Mutating a minibinder against LptC

The target was the LPS export ABC transporter periplasmic protein LptC, from the Terrabacteria group.

Target sequence: MKNKFTYILVGLFASMGVVNADMFVPDFETMPAIRCDVSETIYNQDNTVVTHNKYFRIFRIDDEAKKVYLQKAPVDNLLYIDENKVQIHLQTLTDDSIISEQVTIDRTNNTYSGTSQIMYDNAMFQSRYAKTNGLCKALN

Starting binder: SWELNMIAGMINGYQIFEDKAKRRLAKAEKDGDEEGTAQFRGDAEAHAKKIKELTAAYESLKEKLAQ

Structure prediction before any mutation:
């Protein structure tokens, strides 16, 4: 079922271009996964707290291929990977904002940490930043 | 370079928003939407200014780290 595996990559990066048949998509069912439970604090640029959030993220790390997946989607900007840590850049677009985030997963102590900048489409809104931390554990 | 990568991400983010504001500005001008024209021109200019500031900060930090 090779054709199904490539569409995942297309769904992230191409709105109209269906990738042709010969694609390699990881077997996520057999790939080791880690769950990170994340606490996030969002700040105004004057360091006053806006809000606190909690969520989780599931990462899959392919050490041989030097690839990382978040929620089964490839992470395009892998900054660093070895047996001790993974560092990635994530960019998320919402209707009115862009979140540029850098994340470290420390594999020696199974911790998650990150920082982000939250930029707004409407220039009347000043950007915000966030700090994240969390704990990770293997799934399976 | 952790800090350089963060600045680069912010530049990319504001570039996306500048492009979007420019498209909205062009449409507002064609439609005769005076309020939209003023808003989207202001947004495009503010985002362009932020990109300029961040680019200067990026180059300054890059030069500092090369020493």
């Amino acid at each position: 079922m090779k054709n199904k595996f490539t569409y995942i990559l297309v769904g992230l990066f191409a709105s109209m271009g269906v990738v042709n048949a010969d694609m390699f998509v990881p077997d996520f069912e057999t790939m080791p996964a880690i769950r990170c439970d994340v606490s996030e604090t969002i700040y105004n640029q004057d360091n006053t707290v806006v809000t606190h959030n909690k969520y989780f993220r599931i990462f899959r790390i392919d050490d041989e291929a030097k690839k990382v997946y978040l929620q089964k989607a490839p992470v395009d900007n892998l900054l660093y990977i070895d047996e001790n840590k993974v560092q990635i850049h994530l960019q998320t677009l919402t209707d009115d904002s862009i979140i540029s985030e850098q994340v470290t997963i420390d594999r020696t102590n199974n911790t998650y940490s990150g920082t982000s900048q939250i930029m707004y489409d409407n220039a009347m809104f000043q950007s915000r930043y966030a700090k994240t931390n969390g704990l990770c554990k293997a799934l399976n | 370079s952790w800090e350089l990568n963060m600045i680069a991400g912010m530049i990319n983010g504001y570039q996306i928003f500048e492009d979007k504001a420019k498209r909205r500005l062009a449409k507002a001008e064609k439609d005769g939407d005076e309020e939209g024209t003023a808003q989207f021109r202001g947004d495009a200019e503010a985002h362009a200014k932020k990109i300029k500031e961040l680019t200067a900060a990026y180059e300054s930090l890059k030069e500092k780290l090369a020493q």

Nothing here was measured; every structure and every effect on binding was predicted.

In step 1, the N12→D/G13→R variant was set against the starting design, the first parent, and its predicted binding was far inferior. On the binder's first helix, N12 had hydrogen-bonded to target Q91, while G13 had grazed target Q91, I98 and M119. The variant could not be placed reliably. Arginine may have been too bulky for the space over glycine, although the new aspartate could also have contributed.

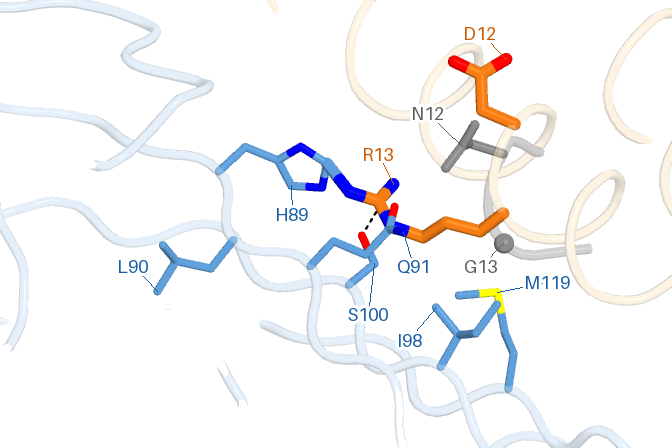
Binder G13→R and N12→D near target Q91, I98 and M119, with old side chains in gray, new ones in orange and target residues in blue. In every panel, a dashed line is a polar contact in that particular model; the description keeps to bonds found in a majority of the models.

With M10→L/Q39→V in step 2, the target was expected to be held far more weakly. Binder M10 had rested on target Q117 and M119, whereas Q39, on the second helix, had only brushed target N122. No dependable complex emerged. The fuller contact at position 10 made the branched leucine the likelier culprit.

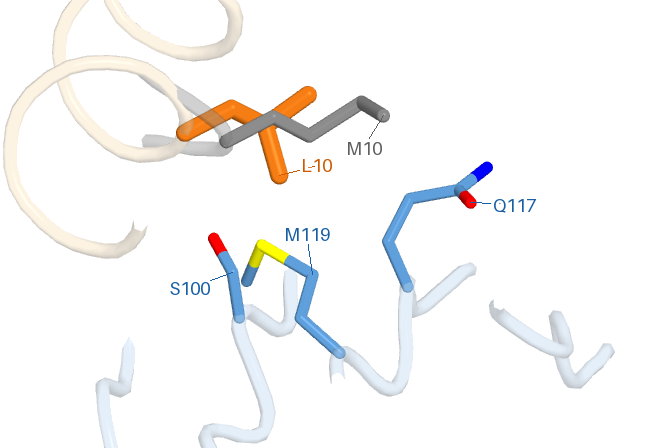
Binder M10→L beside target S100, Q117 and M119.

The W2→M/K27→E variant of step 3 was predicted to bind more tightly, and it became the parent. Binder M2 kept tryptophan's contacts with target Q87 and Q102, including the backbone hydrogen bond to Q102, but let go of V103. Binder M6 gained contact with target S116 and lost its own backbone bond to Q102. Binder position 27 had no lasting contact before or after, and these shifts did not clearly explain the gain.

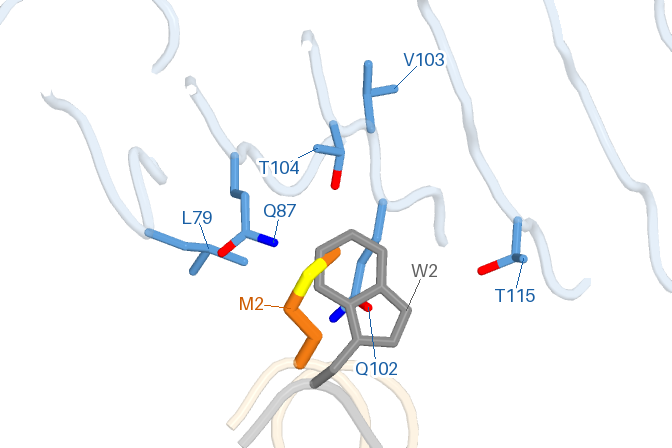
Binder W2→M beside target Q87, Q102 and V103.

Once M6→F/I16→E was made in step 4, the modelled interaction was severely undermined. Binder M6 had lain across target S100, E101, Q102, S116 and Q117, and binder I16 against target I98. The variant had no credible bound arrangement. A rigid ring may have fitted the strands poorly, or a carboxylate may have been costly beside the nonpolar I98.

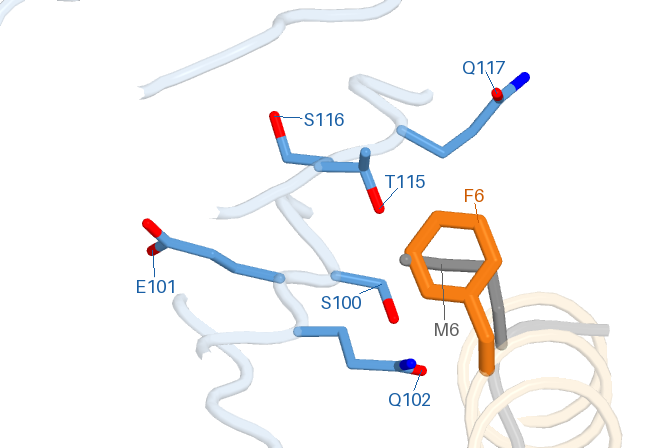
Binder M6→F among target S100, Q102, S116 and Q117.

In step 5, prediction placed N5→I/Y14→E below the parent. Binder I5 settled against target L79 and H89, where asparagine had made little contact, but E14 largely gave up tyrosine's packing on target M119. Binder D43 also lost its hold on target A123, while binder K50 gained hydrogen bonds to the backbone of target A123 and F125. Uncovering M119 may have outweighed the additions.

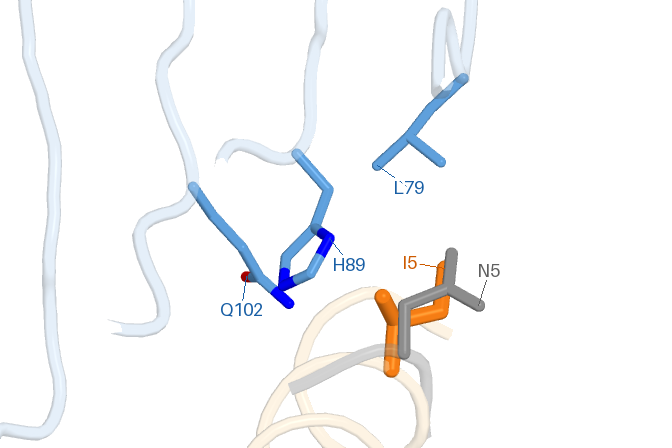
Binder N5→I beside target L79, H89 and Q102.

The M2→N/D43→Y change in step 6 was about neutral for predicted binding, and the parent stayed. Binder N2 lost target Q87 but still touched and hydrogen-bonded to Q102. Binder Y43 traded aspartate's bond to the target A123 backbone for one to N122, and leaned on both loop residues. Either both sites tolerated the exchange or opposing effects cancelled.

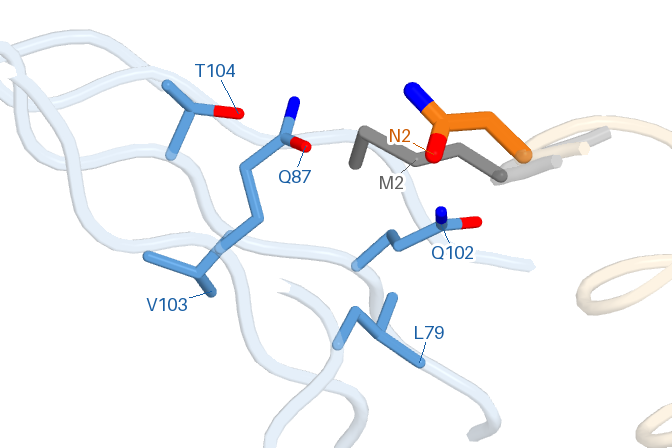
Binder M2→N beside target Q87 and Q102.

Compared with the parent in step 7, Y14→S/R24→K showed far inferior computed binding. Binder Y14 had covered target M119, and binder R24 had formed a salt bridge with target D121. The variant's position was uncertain. Serine was probably too short to cover the methionine, and lysine, though still positive, may not have reproduced arginine's reach and geometry.

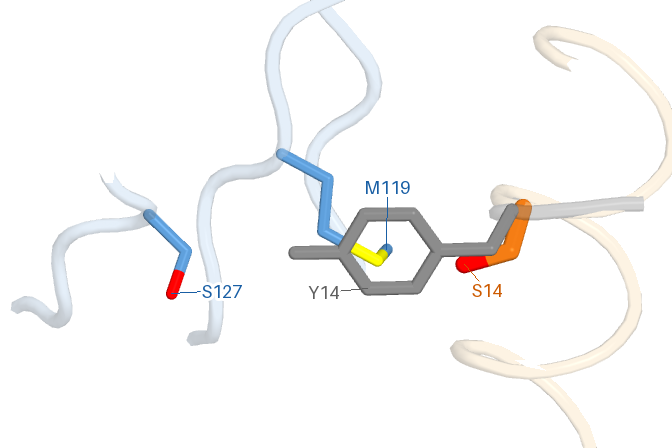
Binder Y14→S beside target M119 and S127.

Had M2→R/I16→R been adopted in step 8, the predicted grip on the target would have been far weaker. The parent had used M2 against target Q87 and Q102, and I16 against target I98; the variant gave no trustworthy complex. Both charges had now fared badly at binder position 16, suggesting a need for a nonpolar side chain, though neither had been tried alone.

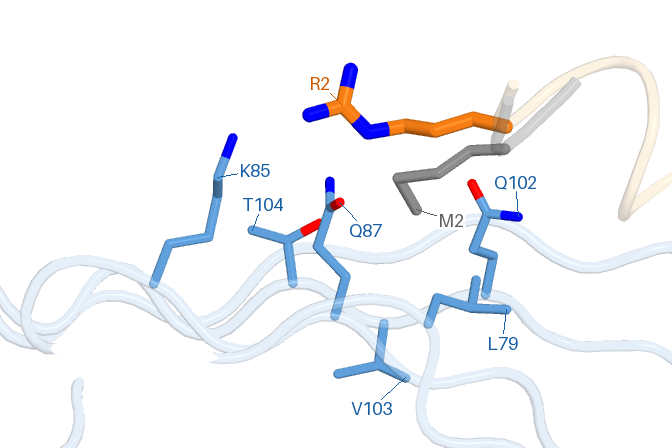
Binder M2→R near target K85, Q87 and Q102.

In step 9, F17→Q/D43→S was predicted to bind far less tightly than the parent. Binder F17 had spread over target S97, I98, M119, Y120 and D121, while binder D43 had bonded to the target A123 backbone. No reliable structure showed what replaced these contacts. Flexible, polar glutamine plausibly covered that partly hydrophobic patch poorly, and serine may have added to the loss.

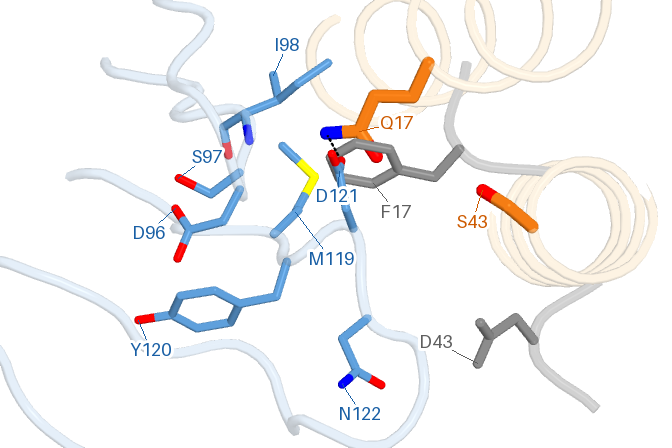
Binder F17→Q and D43→S near target I98, M119, Y120, D121 and N122.

After N5→H was made in step 10, the modelled interaction remained about as strong as in the parent, which was retained. Binder H5 lay against target L79, which asparagine had only skimmed. As in step 5, more contact at this spot did not come with a better design.

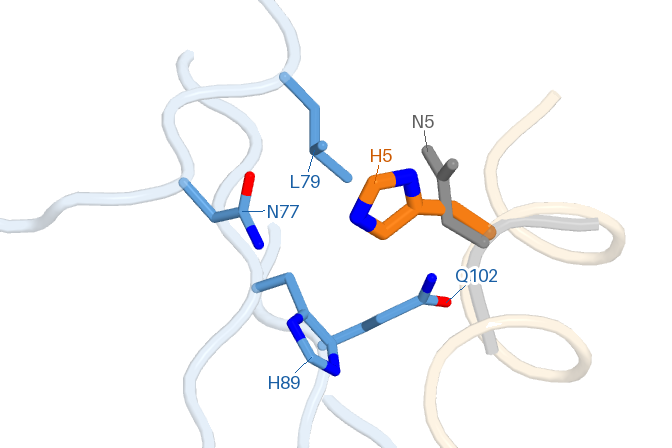
Binder N5→H beside target L79, H89 and Q102.

For step 11, the computation put M2→V/N12→S far below the parent. Binder V2 still touched target Q102 but lost Q87 and the backbone hydrogen bond, and binder S12 lacked asparagine's bond to target Q91. Valine branches close to the backbone and tends to suit helices less well than methionine, which may have mattered, but the two mutations were not separated.

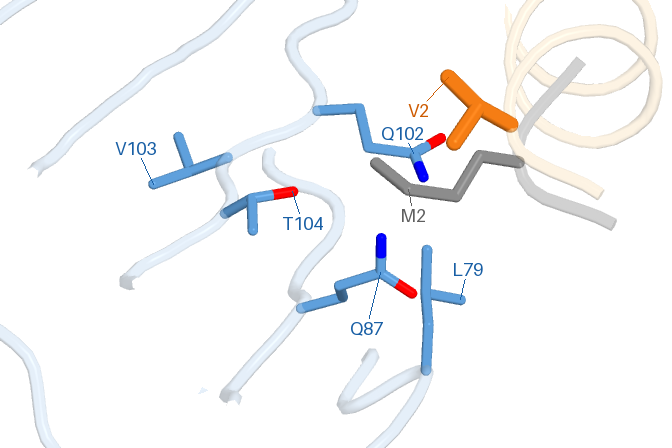
Binder M2→V beside target Q87, Q102 and V103.

The G13→A change in step 12 helped predicted binding greatly, and this variant became the parent. Where binder G13 had scarcely reached the target, alanine's methyl group sat against target I98 and M119. It probably filled a small hydrophobic gap, and alanine also generally stabilizes helices relative to glycine. A small gap would likewise account for the poor showing of the arginine variant in step 1.

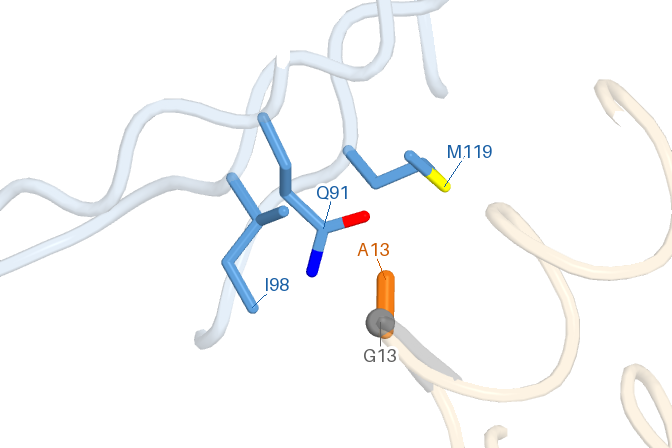
Binder G13→A beside target Q91, I98 and M119.

Set against the parent in step 13, F17→N/K20→F was far inferior in predicted binding. The mutations removed both the ring over target I98 and M119 and the lysine that had paired with target D121 and bonded to the target D95 backbone. No convincing binding mode was found. Putting a polar group over nonpolar residues and a nonpolar group beside an acid probably mismatched both sites.

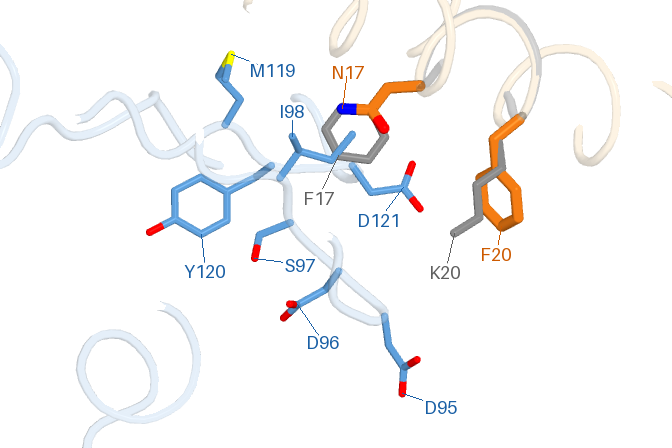
Binder F17→N and K20→F, laid onto the parent's pose, near target D95, I98, M119 and D121.

With F17→H in step 14, the target was expected to be held about equally tightly, so the parent was kept. Binder H17 preserved phenylalanine's contacts and added a hydrogen bond to the target M119 backbone. Some polarity thus seemed acceptable when the patch stayed covered; the new bond may simply have repaid the cost of taking histidine out of water.

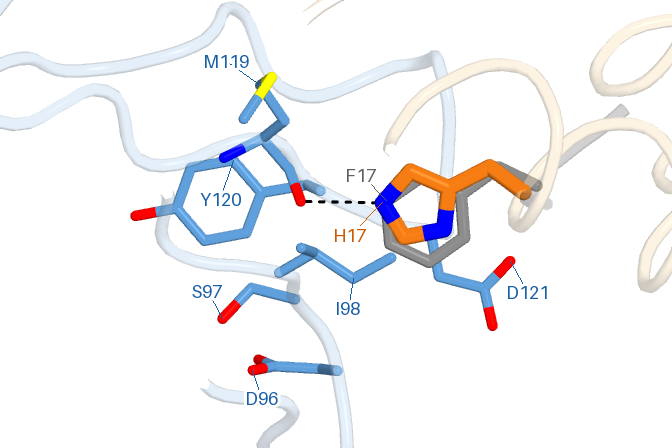
Binder F17→H among target S97, I98, M119, Y120 and D121.

The M10→Q/Y14→F variant of step 15 was modelled as binding far less tightly than the parent. Binder Q10 still met target Q117 and M119, and binder F14 still met M119; only binder M6 lost a contact, with target E101. The contacts did not explain so large a drop. An amide may have been a poor neighbour for M119, or the tyrosine hydroxyl may have mattered.

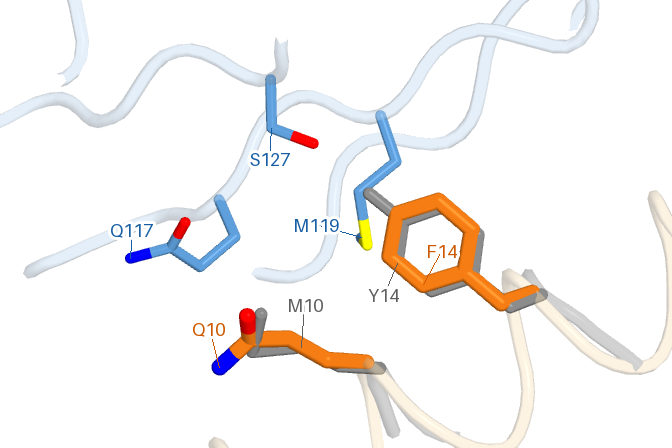
Binder M10→Q and Y14→F beside target Q117, M119 and S127.

Once N12→K/F17→L was made in step 16, the predicted interaction was strengthened, and both mutations were kept. Binder K12 gave up the hydrogen bond to target Q91, while binder L17 lost target S97 but stayed against I98, M119, Y120 and D121. Neither that bond nor an aromatic ring appeared essential. Leucine may have fitted well beside binder A13, but the contacts did not explain the gain or assign it to either mutation.

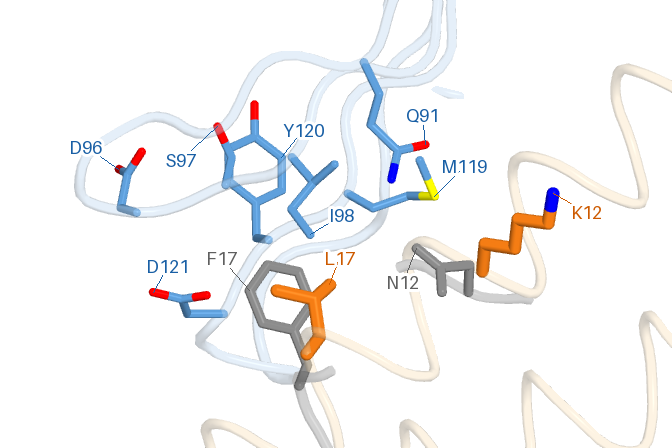
Binder F17→L and N12→K near target Q91, I98, M119, Y120 and D121.

That variant was the best overall. It carried W2→M/N12→K/G13→A/F17→L/K27→E and was predicted to bind far better than the start, with a confidently modelled interface.

Final binder: SMELNMIAGMIKAYQILEDKAKRRLAEAEKDGDEEGTAQFRGDAEAHAKKIKELTAAYESLKEKLAQ

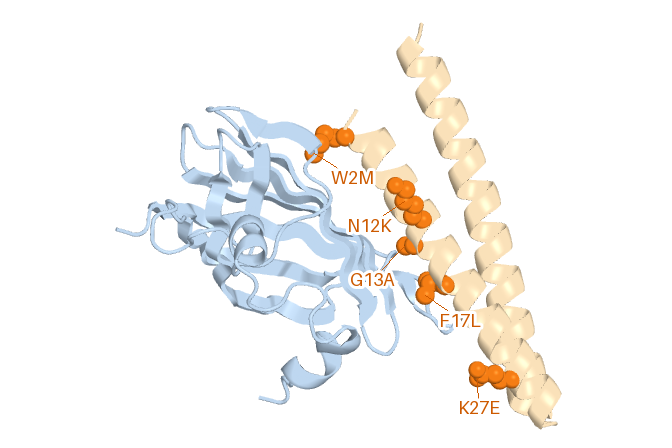
The final complex, with the target in pale blue, the binder in pale orange and side chains that differ from the start as orange spheres.

The predictions favored a binder whose first helix covered target I98 and M119 with closely fitting, largely nonpolar side chains. The clearest case was the small alanine at binder position 13, the only gain traced to one mutation. Around it, the binder did best with methionine at 10, tyrosine at 14, isoleucine at 16 and leucine at 17, where phenylalanine and histidine also served.

At one end of this core, binder M2 and M6 lay against target Q102, with M2 also reaching target Q87. At the other, positive binder K20 and R24 paired with target D121, while D43 and H47 on the second helix hydrogen-bonded to the target backbone at A123 and D121.

The patterns to avoid, inferred from paired mutations, were a large charged residue at binder position 13, either charge at 16, amides at 17, serine or glutamate at 14, and replacement of M6, M10, K20 or R24. Variants with valine or arginine at position 2 also fared poorly, and extra packing against target L79 brought no predicted benefit.